Side-chain swaps in a minibinder against an F420-dependent oxidoreductase

Target, a TIGR03618 family F420-dependent PPOX class oxidoreductase from Actinomycetota: MEKLTERQAAFLHEEPNVAVVVALRDDGTPQQTVVWVDSDGEHVVLNLNNFRAKLEHMRRDPRVSVLTIDRTNPFRWLGVEGKVVEITTDGAYDHIVNQARIYLGRDTYALGEGEERILVKIRPDRVEARSIE

Starting minibinder, 92 residues: GEDEDEDELEAFLRALFSVIFRIIKRQMRDGDVDPDAIEYLLEMFKRRVLRAMKENGASDEQYARAARILNRPIRKILRQVARADRRRRRRR

This is the structural model for those sequences.
Amino acid sequence: MEKLTERQAAFLHEEPNVAVVVALRDDGTPQQTVVWVDSDGEHVVLNLNNFRAKLEHMRRDPRVSVLTIDRTNPFRWLGVEGKVVEITTDGAYDHIVNQARIYLGRDTYALGEGEERILVKIRPDRVEARSIE
Amino acid sequence: GEDEDEDELEAFLRALFSVIFRIIKRQMRDGDVDPDAIEYLLEMFKRRVLRAMKENGASDEQYARAARILNRPIRKILRQVARADRRRRRRR
């Protein structure tokens, strides 16, 4: 079981790159969707709302893959295969507000009707990287 | 001439973005779009294209024209993304 290095976690935490997350549908086929990404040092962290199909997929089958490519250098990237180990609303709103600051330059994040923010924490199993120690 | 160059620029930009728009439309069919992530992706891609043009000698006028050409379809697809997101929310 491989872990993120400090620089790999910082890549996810500090740099506003778009990531692709792969979750498994009911029939085992891959669903690839575009997401914002983060890390708490140990996990890959996603912030999703309660309406996302990928959340249903992750609850059923925790196996996921996340590919993040540097927005300015396509030869700098981080690929993580892992498992969802936590799905929680705890701290999720404050987290999306911070993500909106990093990604959009906004100080606020407006929730839609019936919207809940949800943190998904992914424990890495395999980590592959280029130009990120 | 100028009209042909402008038509060529528009065709090039439209072709370049058509691939990413097709991917986004597939995600809308899955009912699992994230409007904020899609908006960021499209703006990031737009900025990258416009920067490359300026680095290759595009005038301020050419830059502004390219931005206008890109902004219209980006706004259109973002409206479609927002509608798809609202439909998903209603099914819950």

The site spans target strands, helices and loops. The binder's second helix lies across target Val18, Val34, Val35 and Trp36. In the preceding loop, binder Asp32 meets target Gln31 and Arg52 through Lys54, while the binder's arginine-rich tail rests against target Phe51.

All structures and binding outcomes here are computed, and none has been checked by experiment. Each candidate is built from and compared with the reference, the best design so far.

1. In the Asp32Gln + Val33Gln + Arg88Tyr variant, predicted recognition of the target is intact. Neutral Gln32 gives up the salt bridge to target Lys54, and tail residue 88 loses its bridge to target Glu56. New hydrogen bonds from Gln33 to the target backbone, and Tyr88 lying against target Phe51, may compensate. The starting design remains the reference.

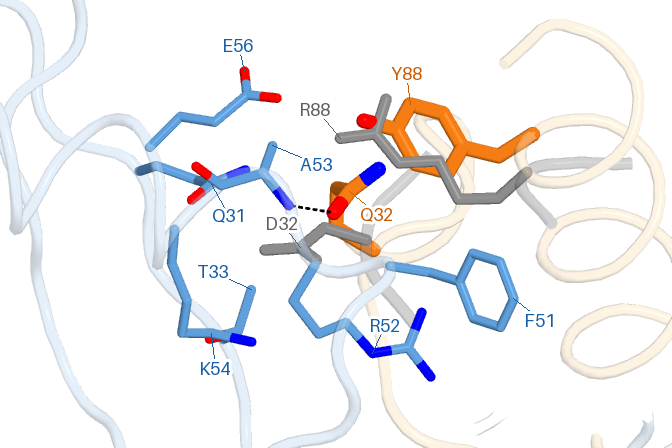
Asp32Gln and Arg88Tyr, with old side chains gray and new ones orange, near target Phe51, Ala53, Lys54 and Glu56 in blue. Dashes in these pictures mark polar contacts in a single prediction; the text follows the consensus of the predictions, so the two can differ.

2. The thing to know about Gln27Met + Val33Ile + Arg89Gln is that it weakens the modelled interaction with the target. First-helix residue 27 moves from target Thr33 to Val34, and Ile33 keeps the backbone hydrogen bond to target Arg52. Gln89 still touches target Phe51 but forfeits the salt bridge to Glu115, and binder Arg88 loses its bridge too. Poorer charge pairing in the tail is a plausible cause.

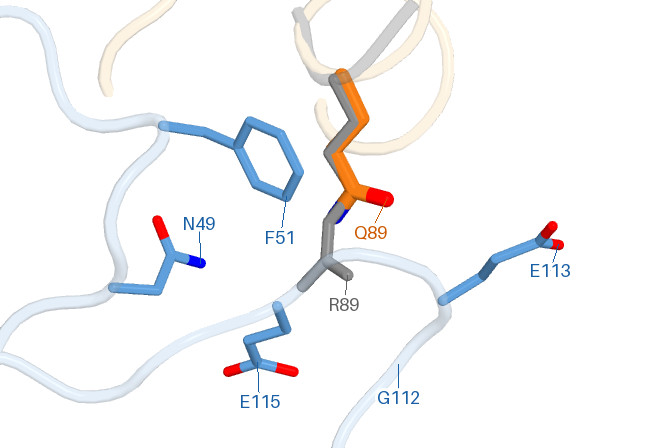
Arg89Gln beside target Phe51, Glu113 and Glu115.

3. With Ala37Met + Ala82Arg, the predicted affinity of the binder for the target stays where it was. Met37, in the second helix, reaches target Val18 as well as Val34 and Val35, while third-helix Arg82 only grazes the target. The pose shifts, and binder Asp32 gains a salt bridge to target Arg52 as binder Asp30 loses one to target Arg25. Neither swap is kept.

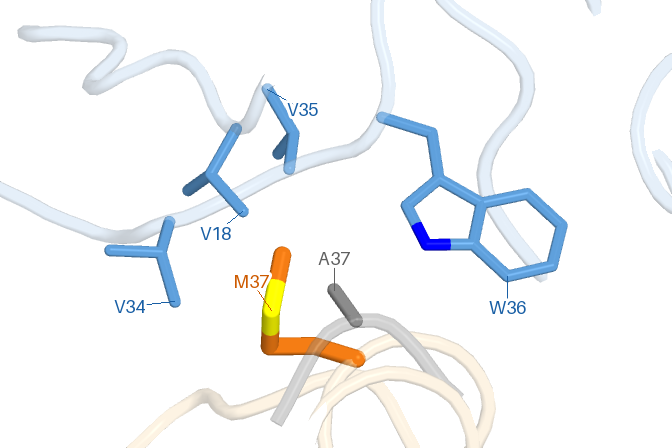
Ala37Met among target Val18, Val34, Val35 and Trp36.

4. The outcome of Asp36Ser + Ala37Met is a predicted gain in binding to the target. Met37 again covers the target valines, and the pose shifts again. Ser36 sits against target Trp36 and Tyr109, hydrogen bonding to the latter through its backbone where aspartate used its side chain. Since Met37 brings no gain alongside Arg82, a small, uncharged residue at this aromatic patch may be what helps, perhaps jointly with methionine. This becomes the reference.

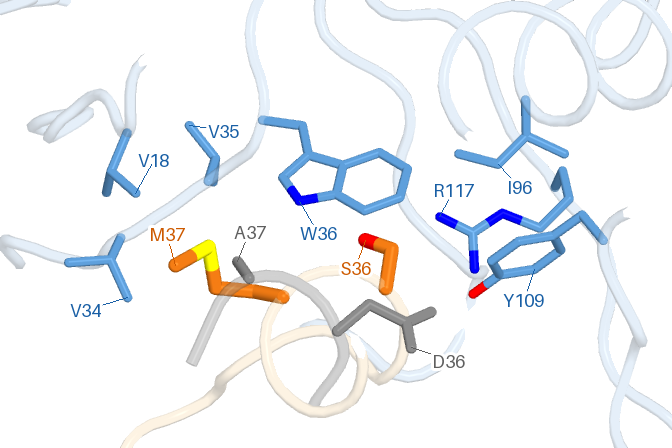
Asp36Ser and Ala37Met with target Val18, Val34, Trp36 and Tyr109.

5. In the Leu41Met + Pro73Val variant, modelled recognition of the target is better. Second-helix Met41 just brushes target Val34, where the reference's leucine has no steady contact, and position 73 stays off the interface. Replacing proline may regularize the third helix, but the swapped residues' contacts explain little. Elsewhere, binder Met37 reaches target Trp36 and binder Ala82 meets target Gly112. Both swaps carry forward.

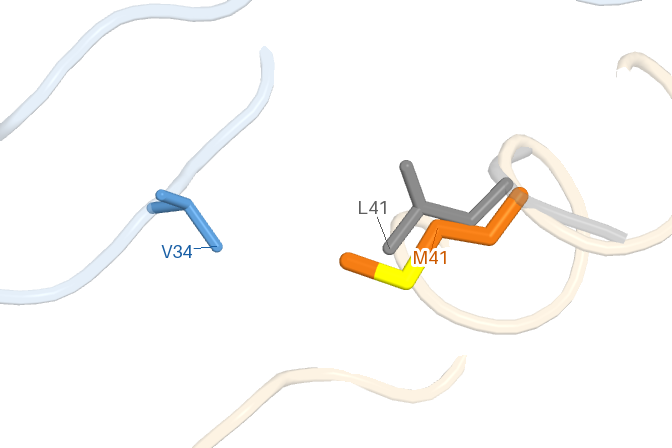
Leu41Met near target Val34.

6. Arg47Leu + Asp85Glu is predicted to leave the interaction with the target alone. Leu47, in the second helix, cannot make arginine's hydrogen bond to the backbone of target Leu104. Third-helix Glu85 preserves aspartate's hydrogen bond to target Asn49 and salt bridge to Arg52, suggesting that either acid fits. The reference is unchanged.

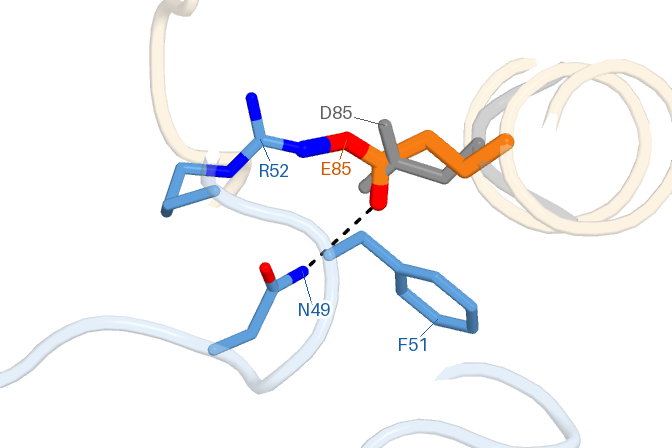
Asp85Glu with target Asn49, Phe51 and Arg52.

7. With Asp32Trp + Arg89Ile, the expected affinity for the target falls. Trp32 leans on target Gln31 and Thr33 but loses the salt bridge to Lys54 and the side-chain hydrogen bonds to Gln31 and the Ala53 and Lys54 backbone. Ile89 keeps the contact with target Phe51, so suspicion falls on tryptophan. Glutamine is tolerated at 32 in candidate 1, so bulk and lost hydrogen bonding may matter more than charge alone.

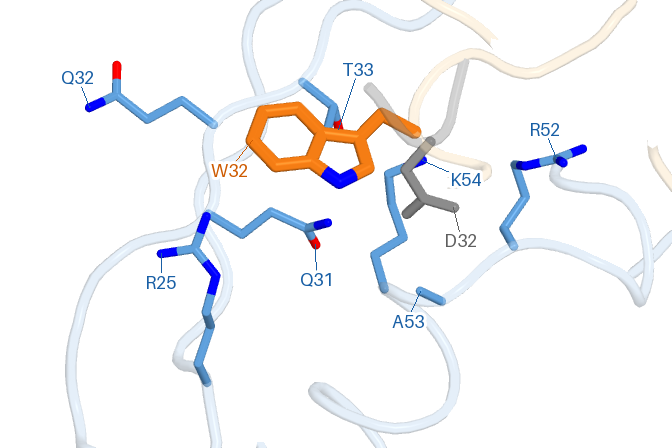
Asp32Trp near target Gln31, Thr33, Ala53 and Lys54.

8. The outcome of Gly31Thr + Val33Ile + Ala82Arg is a gain in computed binding. Arg82 retains alanine's contact with target Gly112 and extends to Ala110, hydrogen bonding to its backbone. In the binder loop, Thr31 makes no lasting contact and Ile33 keeps the backbone bond to target Arg52. Arginine's reach is the visible addition, one it lacks in candidate 3, though its share is not isolated. All three swaps enter the reference.

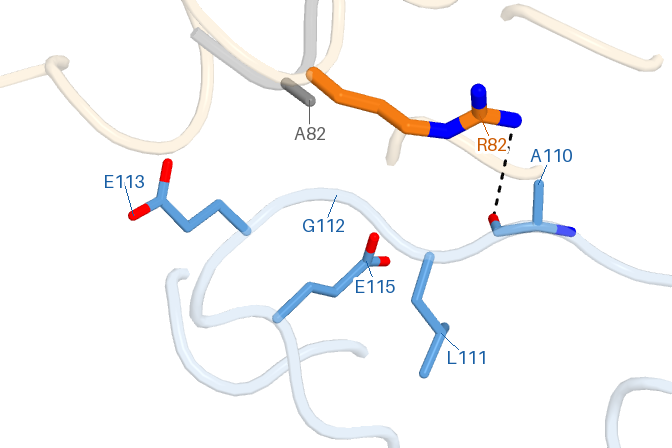
Ala82Arg beside target Ala110, Leu111 and Gly112.

9. In the Asp5Leu + Arg89Tyr variant, recognition of the target is predicted to hold steady. First-helix position 5 is off the interface before and after. Tyr89 settles against target Phe51, where the reference's arginine has no steady contact, but the added aromatic contact brings no evident benefit, and the swaps are dropped.

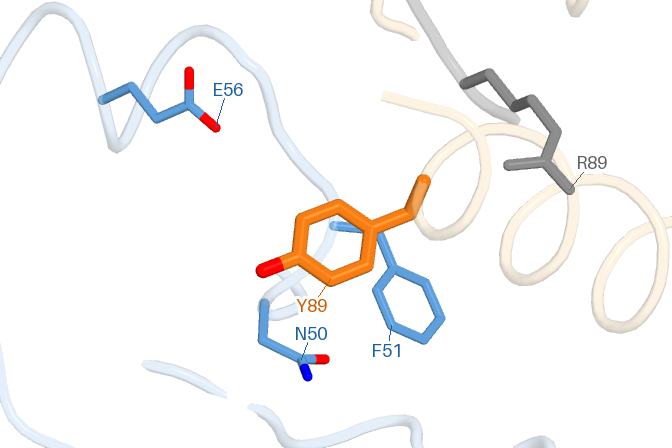
Arg89Tyr near target Asn50, Phe51 and Glu56, with the old binder laid onto the new pose.

10. The thing to know about Ala52Glu + Arg89Tyr is that it leaves the modelled interaction alone. Binder position 52, in the second helix, engages the target with neither side chain. Tyr89 again finds target Phe51, and the repeated result suggests that this tail contact adds little. The reference stands.

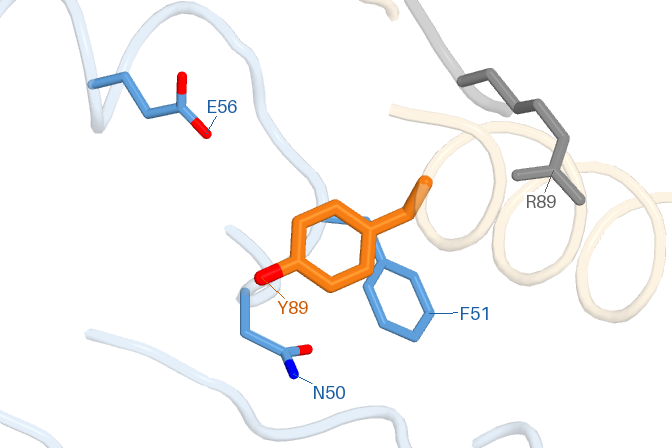
Arg89Tyr with target Phe51 and Glu56, the old binder superimposed on this candidate's pose.

11. With Asp34Trp + Glu39Tyr, predicted affinity falls sharply. In the reference, loop residue Asp34 forms salt bridges to target Arg52 and Arg117 and hydrogen bonds to the Asn49 backbone, while second-helix Glu39 pairs with target Arg106. The variant cannot be placed reliably, so its contacts are unknown. Bulky neutral rings probably suit these arginines poorly, but the two swaps cannot be separated.

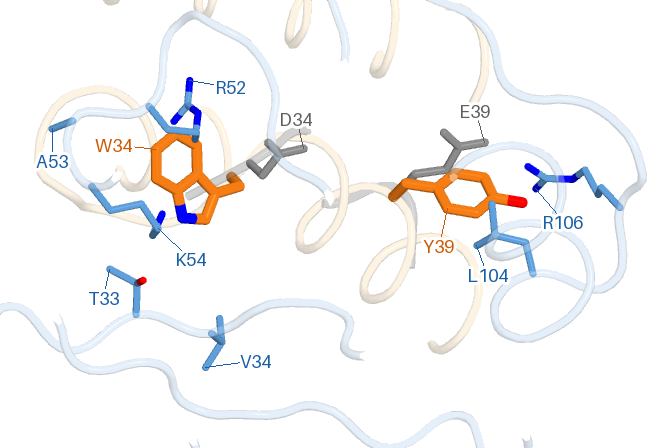
Asp34Trp and Glu39Tyr near target Arg52, Leu104 and Arg106, with the variant laid onto the earlier design's pose.

12. The outcome of Asp34Glu + Pro35Met + Met37Asn is no real change in predicted binding. Glu34 keeps the bridges to target Arg52 and Arg117 and adds contact with Leu48, while Met35, like proline, only skims the surface. Asn37 retains just target Val34 from methionine's hydrophobic patch. That loss is either affordable or offset by the other swaps. None is kept.

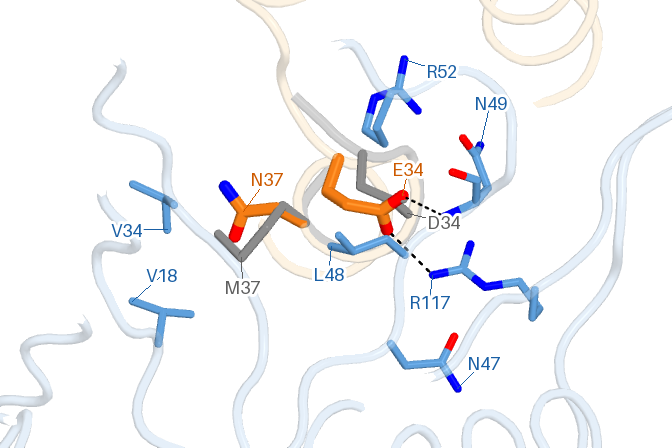
Asp34Glu and Met37Asn with target Val18, Val34, Leu48, Arg52 and Arg117.

13. In the Pro35Tyr + Arg86Ile variant, computed recognition of the target is poorer. Tyr35, at the start of the second helix, presses against target Tyr109, and binder Ser36 loses its backbone hydrogen bond to that residue. Third-helix Ile86 still touches target Phe51 and Glu113 but cannot form the salt bridge to the latter. Either disturbance could contribute.

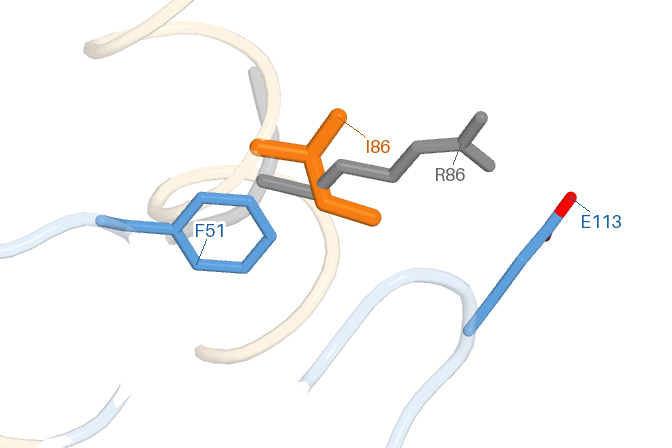
Arg86Ile with target Phe51 and Glu113.

14. Asp32Glu + Ile33Val + Arg91Glu is expected to weaken the interaction with the target. Glu32 keeps the salt bridges to target Arg52 and Lys54 but loses the hydrogen bond to Gln31. Val33 gains contact with target Val34, and Glu91 in the tail hardly reaches target Ala53. The longer acid may fit less neatly, but these small changes do not settle the cause.

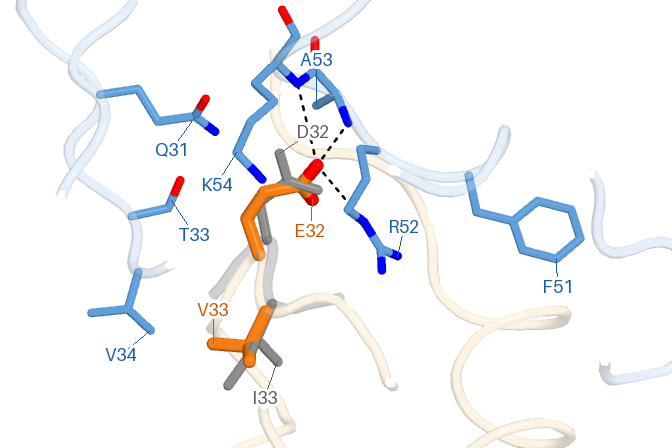
Asp32Glu and Ile33Val near target Gln31, Val34, Arg52 and Lys54.

15. With Glu43Pro + Asp85Asn + Arg86His, modelled affinity drops. Pro43 abandons target Leu104 and Arg106 and may distort the second helix. Asn85 reduces the salt bridge with target Arg52 to a hydrogen bond and leaves Asn49 and Phe51, while His86 loses the bridge to target Glu113. Helix strain and lost polar contacts are both plausible causes.

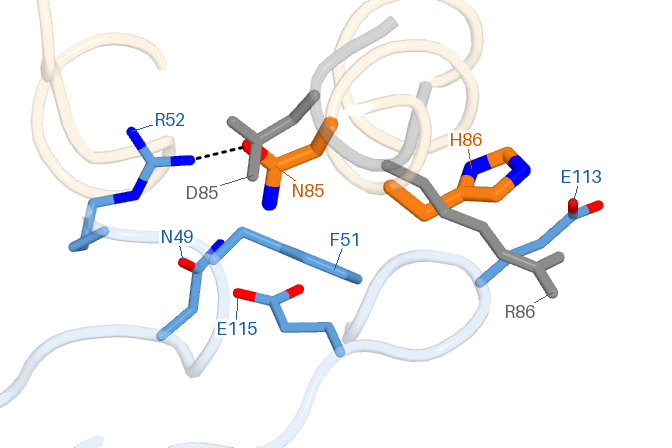
Asp85Asn and Arg86His with target Asn49, Phe51, Arg52 and Glu113.

16. The outcome of Glu43Val + Arg68Glu is essentially unchanged predicted binding. Val43 stays against target Leu104 without the bridge to Arg106, and third-helix position 68 remains off the interface. That bridge therefore looks dispensable, which points to proline or the accompanying swaps in candidate 15. The reference stays.

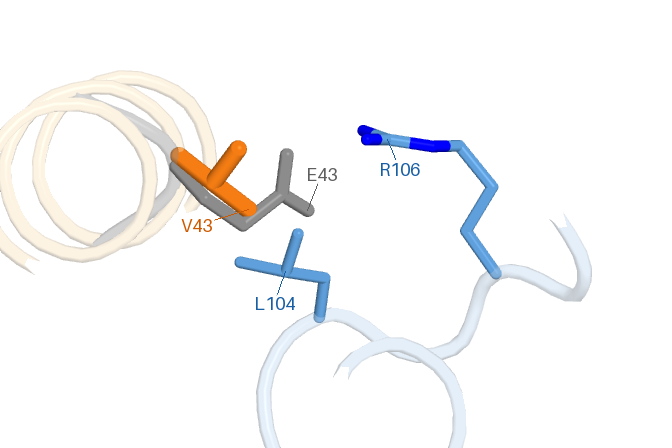
Glu43Val beside target Leu104 and Arg106.

17. In the Arg86Met + Arg92Glu variant, modelled recognition is preserved. Met86 lies against target Phe51 and Glu113 without a salt bridge, and the binder's last residue makes only glancing contact either way. Charge at 86 seems optional, so candidate 13 more likely suffers from Tyr35 or isoleucine's branched shape. Neither swap is adopted.

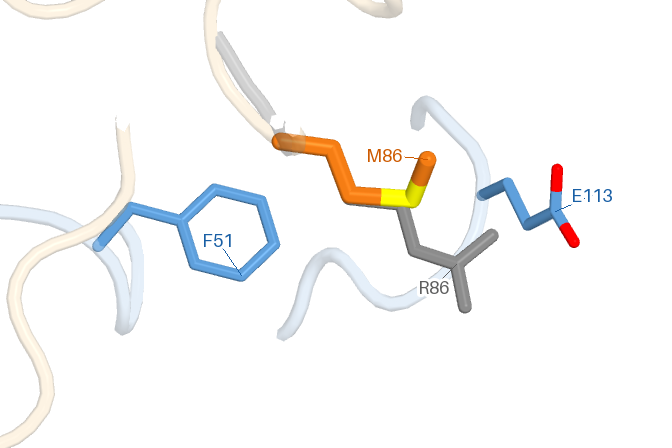
Arg86Met with target Phe51 and Glu113.

18. The thing to know about Arg82Met + Arg86Ser + Arg92His is that it leaves the predicted interaction much as it was. Met82 keeps target Gly112 but releases Ala110, Ser86 touches only target Phe51, and His92 has no steady contact. This tolerance cautions against crediting candidate 8 to the Arg82 hydrogen bond alone. The reference is retained.

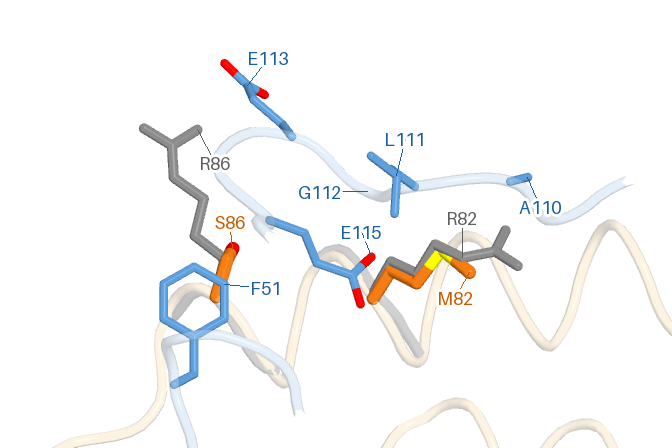
Arg82Met and Arg86Ser near target Phe51, Ala110, Gly112 and Glu113.

The best design is candidate 8, which has a confidently modelled interface and is predicted to bind far better than the start. It carries Gly31Thr + Val33Ile + Asp36Ser + Ala37Met + Leu41Met + Pro73Val + Ala82Arg.

Final sequence: GEDEDEDELEAFLRALFSVIFRIIKRQMRDTDIDPSMIEYMLEMFKRRVLRAMKENGASDEQYARAARILNRVIRKILRQVRRADRRRRRRR

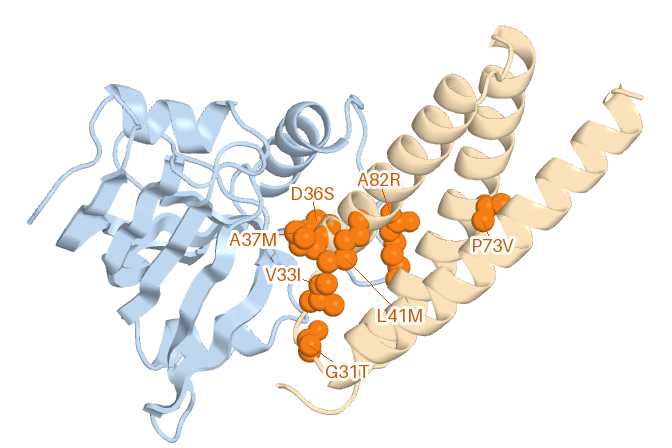
The final complex, with the target pale blue, the binder pale orange and the side chains that differ from the start as orange spheres.

The predictions favor a binder that presents acids to the target's basic residues: Asp32 to target Arg52 and Lys54, position 34 to target Arg52 and Arg117, Glu39 to target Arg106, and position 85 to target Arg52. Either acid appears to serve at 34 and 85, while aspartate is the safer choice at 32. Alongside these, they favor small, neutral Ser36 against target Trp36 and Tyr109, paired with flexible, hydrophobic Met37 over the target valines, although asparagine is tolerated in one combination. Binder Tyr40, never swapped, covers target Val18, Trp36, Tyr103 and Leu104. Met41 with Val73, and Thr31 with Ile33 and Arg82, are favored as groups.

The salt bridges from binder positions 43 and 86 look optional, and an aromatic ring at 89 adds little. The changes to avoid, each seen only in combination, are bulky aromatics at 32, 34, 35 or 39, proline within the second helix, and removing several charge pairs at once without new contacts to replace them.